Shaping a minibinder against an SLT domain protein

The starting design is an 87-residue helical minibinder, modelled against a transglycosylase SLT domain-containing protein from Hyphomicrobiales.

Target: MFKRTLLSLSMAAVILFAAQHEADAGKNIIIKQKVIEVERIIFDTAIRYGIDPKAFHRMAWIESRLNPNAFHPKSKACGLFQFIPSTARHYGLVDCFDPRLNAEAAAQLWLDNVKGLTRRLGRAPSAGELYLAHQQGIGGAAALLANPNKQAISILGRKPVVMNGGLRDMTAAQFADLWISKFKDL

Starting binder: MSRFNFSGSDEDLLEFIEEYHSEYVGILKELMKEKGFTPEQRKEYNEQLFEIFDELGLEDDEIDPTEEDLENVYEKFLELVEKIEKA

Here is the predicted structure of the unmutated complex.
């Protein structure tokens, strides 16, 4: 009789691990092919939409570590570019765990962020600033950038700041740079 | 979206649950691919998986799931797998 414990969750992992051991070389090739496929999807999508492939790849890495099955249960962000449900609906992202559909929606969102943030800033945004808009929305990103000395929580609220690695006492500039700095080496 | 800054046992539990959910998504994706499901069909089953995990109450910071809650999620996941296989 199967026991119902936290080990039940470990049992699923053990079963997957045992199957992996039995199909050593063939499964290693399949795993590498799936990783290569995700990388190619990101690159090809960026090229089709005229987006810097290095920046687009960096955003996918930050959001999901390139895991098309990623899910954050508190925010309900899902898939390769971590769409929340409302944003997924807006871009017609029907299956957020499909890496091709997710990347296509992310490219459309990126281009909308280029347009919206350019209008708000009066200049072309950097890749890091575009990621900030991906994370916080155009309005949130623009408000952080316009009010560098205000506390980030006074602009965005506590939850968006803390959920994204910020401290309660960070200025808008400090919080924005936490994320913008991740794009400096492109 | 950025990850939480992990500094305690609650954050370790959340990370464990996220990885477990990701594994279940992977299993369902392979099953639904074999069935030739449309993106709309896949969305419906993915939403059922979301609902199963919603029972853990993780959106409420005051609720920690029990071992029994996690076992119930596993049993409902197996039911979802059977549902897909019969579709």
């Amino acid at each position: 009789m199967f026991k119902r414990t936290l080990l039940s969750l470990s049992m699923a992992a053990v079963i997957l691990f045992a199957a992996q051991h039995e199909a050593d070389a063939g499964k290693n090739i399949i795993i590498k092919q799936k990783v290569i496929e995700v990388e190619r999807i990101i690159f090809d999508t960026a090229i089709r939409y005229g987006i810097d492939p290095k920046a687009f790849h960096r955003m996918a890495w930050i959001e999901s570590r390139l895991n098309p099955n990623a899910f954050h249960p508190k925010s309900k962000a899902c898939g390769l570019f971590q769409f929340i449900p409302s944003t997924a609906r807006h871009y017609g992202l029907v299956d957020c765990f499909d890496p091709r559909l997710n990347a296509e929606a992310a490219a459309q969102l990126w281009l909308d962020n280029v347009k919206g943030l350019t209008r708000r800033l009066g200049r072309a945004p950097s890749a890091g600033e575009l990621y900030l808009a991906h994370q916080q929305g155009i309005g949130g990103a623009a408000a952080l950038l316009a009010n560098p000395n205000k506390q980030a929580i006074s602009i965005l609220g506590r939850k968006p700041v803390v959920m994204n690695g910020g401290l309660r006492d960070m200025t808008a500039a400090q919080f924005a740079d936490l994320w913008i700095s991740k794009f400096k080496d492109l | 979206m950025s990850r939480f800054n992990f500094s305690g046992s609650d954050e370790d539990l959340l990370e464990f649950i996220e990885e477990y959910h990701s594994e279940y998504v992977g299993i369902l994706k392979e099953l639904m691919k074999e069935k030739g499901f449309t993106p709309e069909q896949r969305k419906e089953y993915n939403e059922q998986l979301f609902e199963i995990f919603d029972e853990l109450g993780l959106e409420d910071d005051e609720i920690d799931p029990t071992e029994e809650d996690l076992e119930n999620v596993y049993e409902k996941f197996l039911e979802l797998v059977e549902k897909i296989e019969k579709a």

The binder's first two helices lie against target loops bearing F71, P73 and F97. Around these nonpolar side chains, binder S22, K29 and N46 form hydrogen bonds, while E30, R42, D54 and D61 form salt bridges.

All structures and effects on binding here are computed, not measured. Each mutant is compared with the template, the best design so far, and mutations always refer to the binder.

1. What does R3->Y + K29->R + L58->A + E71->Y do? Prediction: affinity decreases. In helix 1, R29 preserves the lysine's hydrogen bonds to target N69 and the F97 backbone, while Y3 and Y71 hardly engage. The shortened loop residue A58 leaves target P73, as does binder E18 when the pose shifts. Poorer coverage of that proline may contribute.

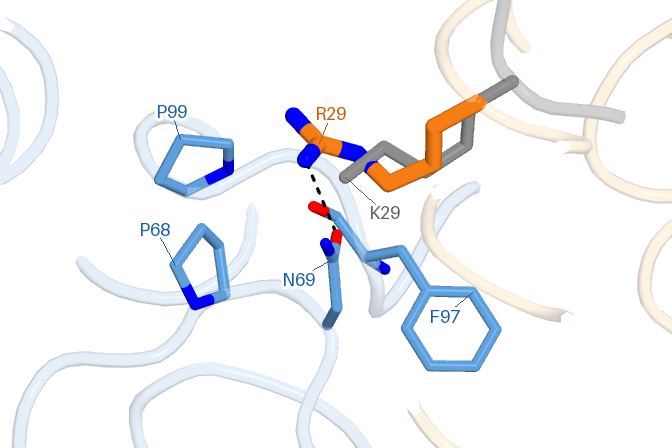
K29->R near target N69 and F97, with the old side chain gray, the new one orange and target residues blue. Only one of the repeated predictions is pictured each time, with dashes for its possible hydrogen bonds; only those that persist from model to model count as bonds in the text.

2. How does F16->I + F50->M fare? Prediction: a gain, making this the template. Position 16 has no stable contact either way. In helix 2, M50 still meets target F71 and F97 and also reaches C78, so a flexible chain may suit this patch better than a rigid ring. Binder Y20 also finds target M11, and neither mutation is isolated.

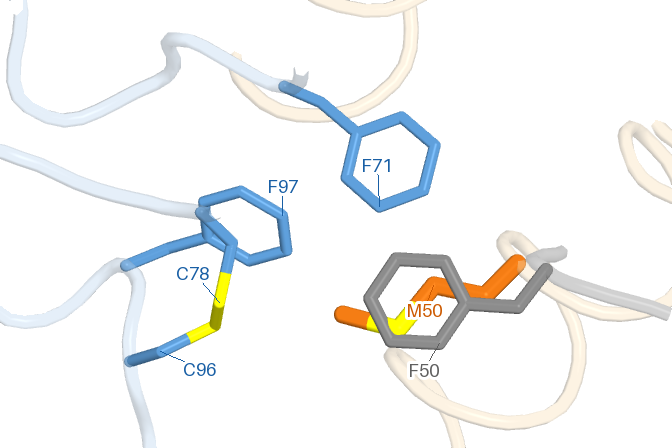
F50->M among target F71, C78, C96 and F97.

3. What follows from N46->Y + D60->E? Prediction: a large loss, with no reliable binding arrangement. Template N46, in helix 2, hydrogen-bonds to target D95 and rests against F97, whereas loop residue D60 has no lasting partner. Replacing a compact amide with a bulky ring is the likelier cause.

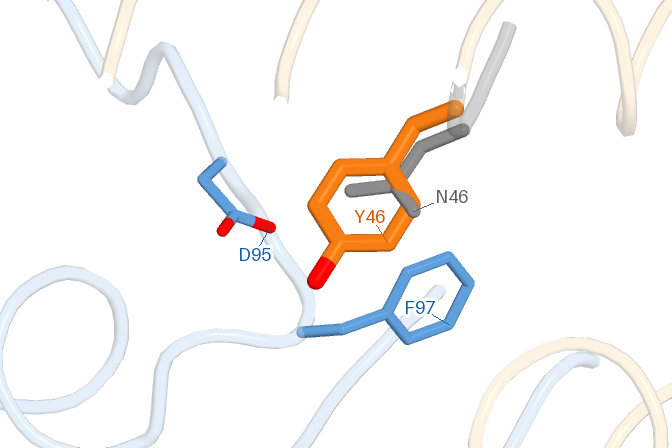
N46->Y overlaid on the template's pose, beside target D95 and F97.

4. And V25->A + K43->Y? Prediction: the mutant is far less likely to bind, and the model cannot place it confidently. Template V25 nestles against target N69 and F97 from helix 1, and K43 lies along V94 from helix 2. Alanine could leave a gap, or tyrosine could crowd its neighbor.

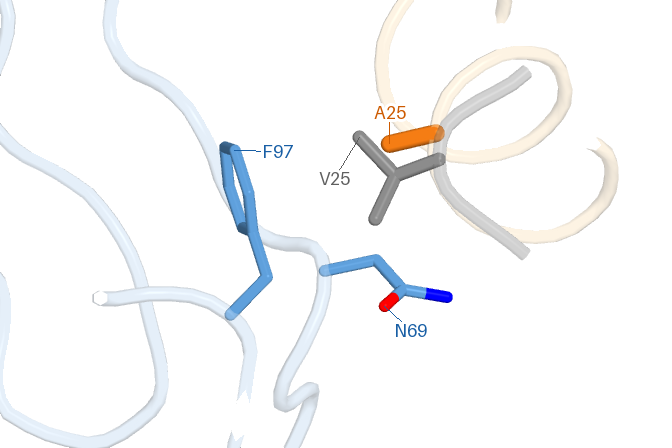
V25->A next to target N69 and F97.

5. What about L14->I + E23->Q + N46->A + E68->T? Prediction: the calculation strongly disfavors it and finds no convincing pose. In the template, L14 touches target K74, E23 grazes V14 and E68 is unengaged. Alanine cannot supply N46's hydrogen bond to target D95. Losses with both larger and smaller replacements suggest that this bond matters, though other mutations accompany each.

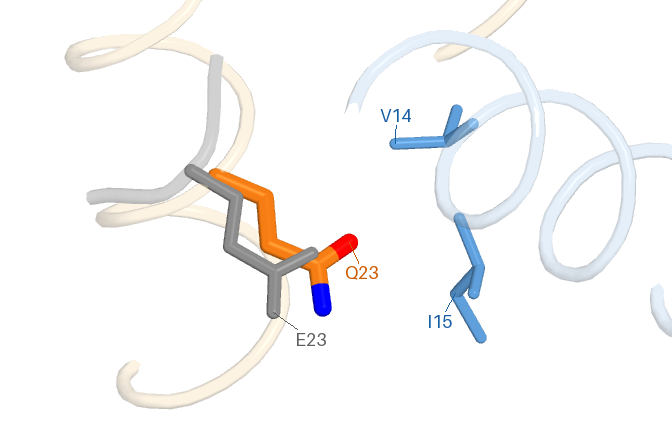
E23->Q overlaid on the template's pose, near target V14 and I15.

6. What comes of Y24->Q + G57->D + E59->D + D60->E? Prediction: affinity increases, and the mutant becomes the template. Q24 gives up contact with target V14, and D57 stays unengaged. D59 trades a salt bridge with target K76 for a backbone hydrogen bond to K74. E60 also forms a backbone bond to K74 and reaches target K159 and M163. Binder F53 and I63 meet target F71 and K74, respectively. A better-seated loop may outweigh the contacts lost by helix 1.

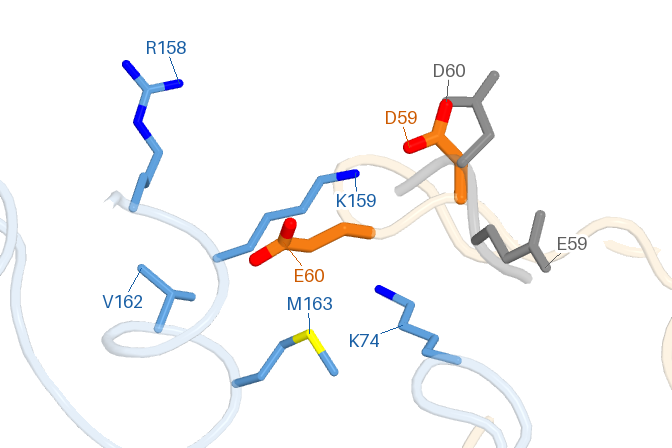
D60->E and E59->D near target K74, K159 and M163, with the old binder overlaid on the new pose.

7. How does the model judge H21->F + R42->K + E60->G + Y74->F? Prediction: a steep loss. In helix 1, F21 keeps target F71 but loses P73. In helix 2, K42 lacks the arginine's salt bridge to target D95. G60 retains its backbone bond but has no side chain for target K159 and M163, and binder position 74 remains unengaged. The damage may be cumulative.

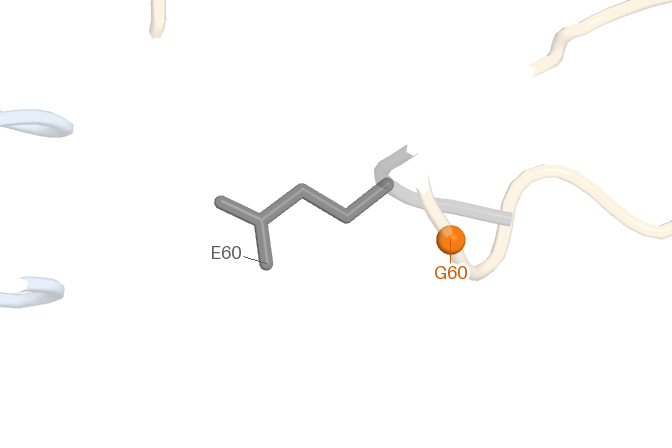
E60->G, with the old binder overlaid on the new pose and no target residue near enough to draw.

8. What happens with S9->D + E18->M? Prediction: the calculation favors the pair, and both carry forward. Position 9 makes no consistent contact before or after. Further along helix 1, E18 touched target P73, and M18 covers H72 as well. An uncharged, greasy chain plausibly fits these rings better than a carboxylate.

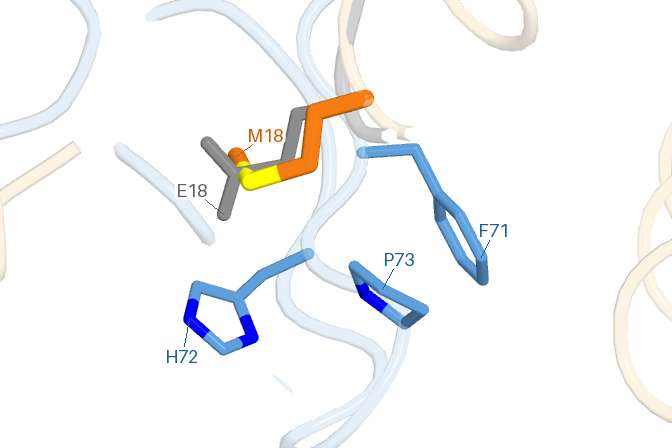
E18->M beside target F71, H72 and P73.

9. What is the effect of K29->R + L70->F? Prediction: this mutant is more likely to bind and takes over as template. R29 retains the hydrogen bonds to target N69 and F97 and adds contact with P68. In helix 3, F70 loses the leucine's contact with target L6. Arginine's broad tip may help, but the same mutation accompanied a loss in mutant 1, so the credit is uncertain.

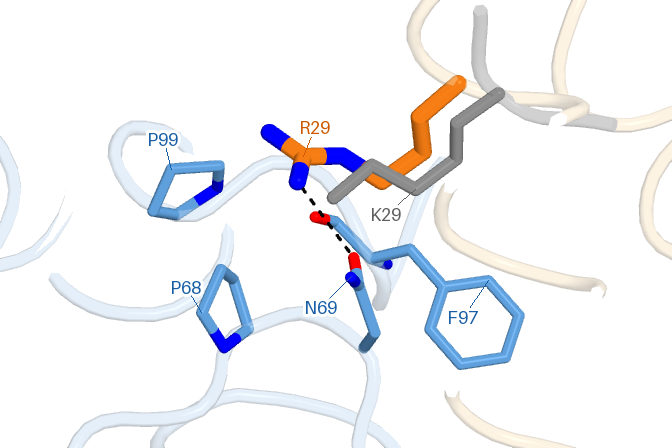
K29->R among target P68, N69, F97 and P99.

10. Where does I16->L + E30->K + K43->L + F53->I lead? Prediction: affinity falls. L16 gains target M11, while L43 and I53 keep their predecessors' partners, target V94 and F71. K30, in helix 1, loses the salt bridge to target K34. That charge reversal is the clearest suspect, and new contacts near the binder's N-terminus apparently do not compensate.

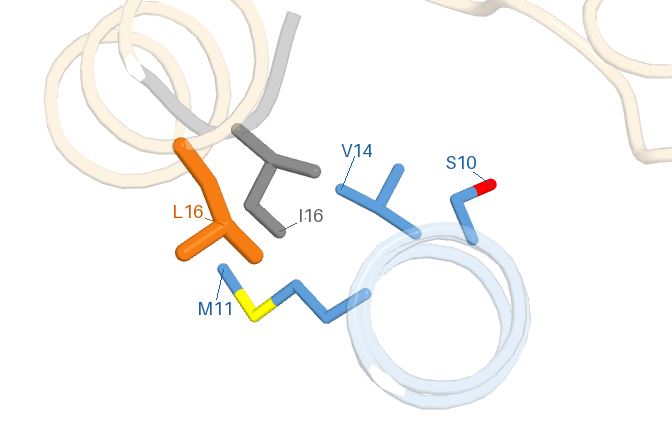
I16->L near target S10, M11 and V14.

11. What does R42->K + E60->G do by itself? Prediction: the pair is disfavored. R42 bridged target D95 and D98, but K42 only brushes D95. G60 loses the backbone bond to target K74 and the salt bridge to K159. Lysine keeps the positive charge, so arginine's reach and forked tip may matter, although the loop change could also explain the loss.

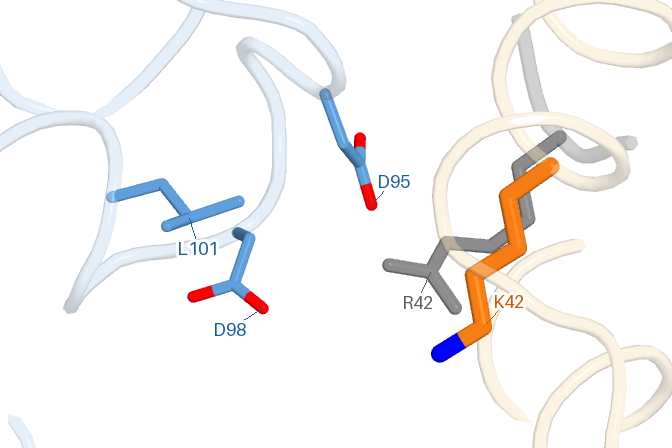
R42->K facing target D95, D98 and L101.

12. How about H21->F + R29->H? Prediction: affinity drops sharply. The binder adopts a different pose, in which F21 leaves target F71 and only skims P73. H29 still touches target N69 and F97 but hydrogen-bonds to neither, perhaps because it is too short. F21 also appeared in mutant 7's large loss, so either mutation could be responsible.

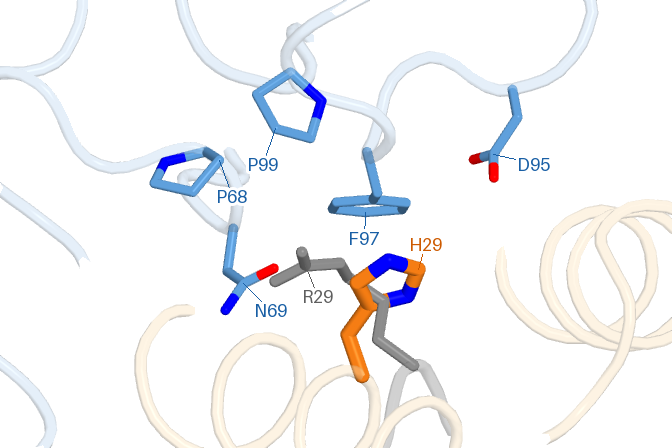
R29->H near target P68, N69, D95 and F97.

13. What results from D9->Y + R42->H? Prediction: a loss. Position 9 stays clear of the target. H42, shorter and usually neutral, touches target D95 without bridging it or D98. Binder R29 now pairs with D95 but abandons its hydrogen bonds to target N69 and F97, suggesting that R42 helps organize this whole patch.

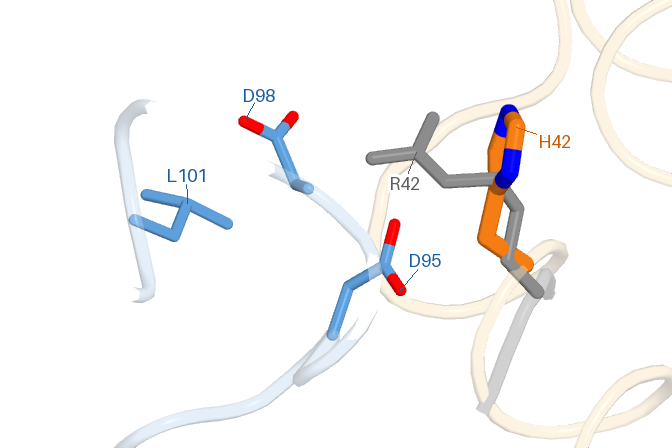
R42->H facing target D95, D98 and L101.

14. And I16->T + K43->R? Prediction: essentially no change, so the template stays. T16 loses only a glancing contact with target V14. R43 lies against target V94 as lysine did, probably because both offer a hydrocarbon stem.

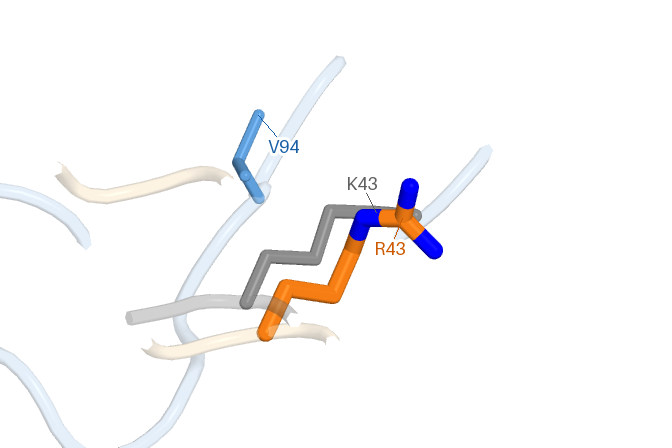
K43->R beside target V94.

15. What does D12->E + M18->E + R29->K + R42->K bring? Prediction: binding becomes much less likely. Position 12 remains unengaged. E18 loses target H72, K29 loses target P68 despite keeping its hydrogen bonds, and K42 loses the salt bridges to target D95 and D98. Every charge at 29 and 42 is conserved, so side-chain shape may matter alongside the lost methionine.

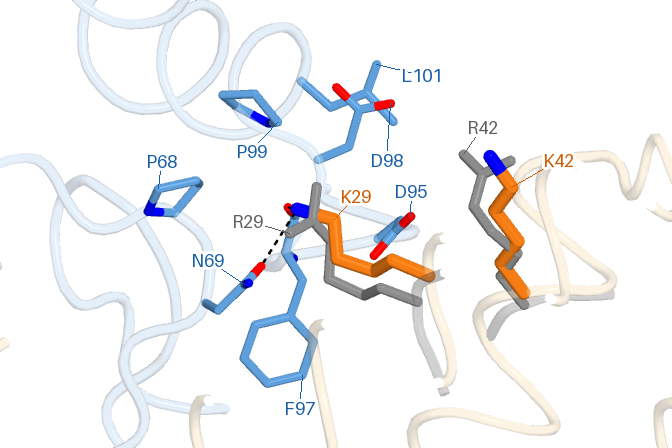
R29->K and R42->K near target P68, N69, D95, F97 and D98.

The best design is mutant 9, with a confidently modelled interface and far better predicted binding than the start. It carries S9->D + F16->I + E18->M + Y24->Q + K29->R + F50->M + G57->D + E59->D + D60->E + L70->F.

Final binder: MSRFNFSGDDEDLLEIIMEYHSEQVGILRELMKEKGFTPEQRKEYNEQLMEIFDELDLDEDEIDPTEEDFENVYEKFLELVEKIEKA

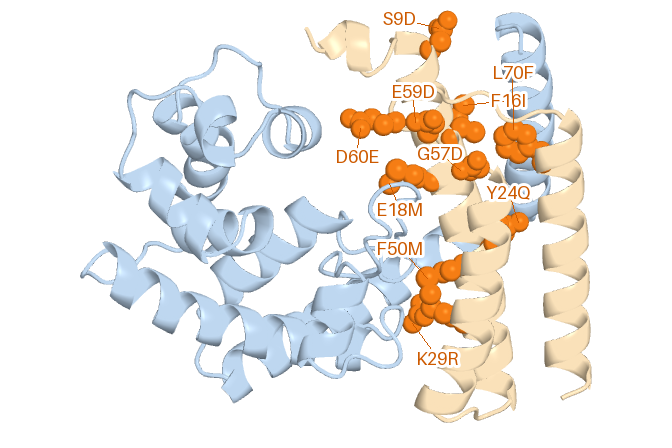
The final complex, with the target pale blue, the binder pale orange and mutated side chains as orange spheres.

The predictions favor close coverage of the target's F71, P73 and F97. In the best design, binder M18, V25, M50, F53 and L58 supply nonpolar surface, with histidine at 21. Around them, the model prefers specific polar partners: R29 for target N69 and the F97 backbone, R42 for D95 and D98, N46 for D95, E30 for K34 and E60 for K159. Binder positions 16 and 43 look more forgiving.

The changes to avoid, by the calculation, are replacing R42 or N46, shrinking V25, L58 or E60, reversing the charge at 30, and placing phenylalanine at 21 or histidine at 29. All were tested alongside other mutations, so each preference is an inference, with R42 the most often supported.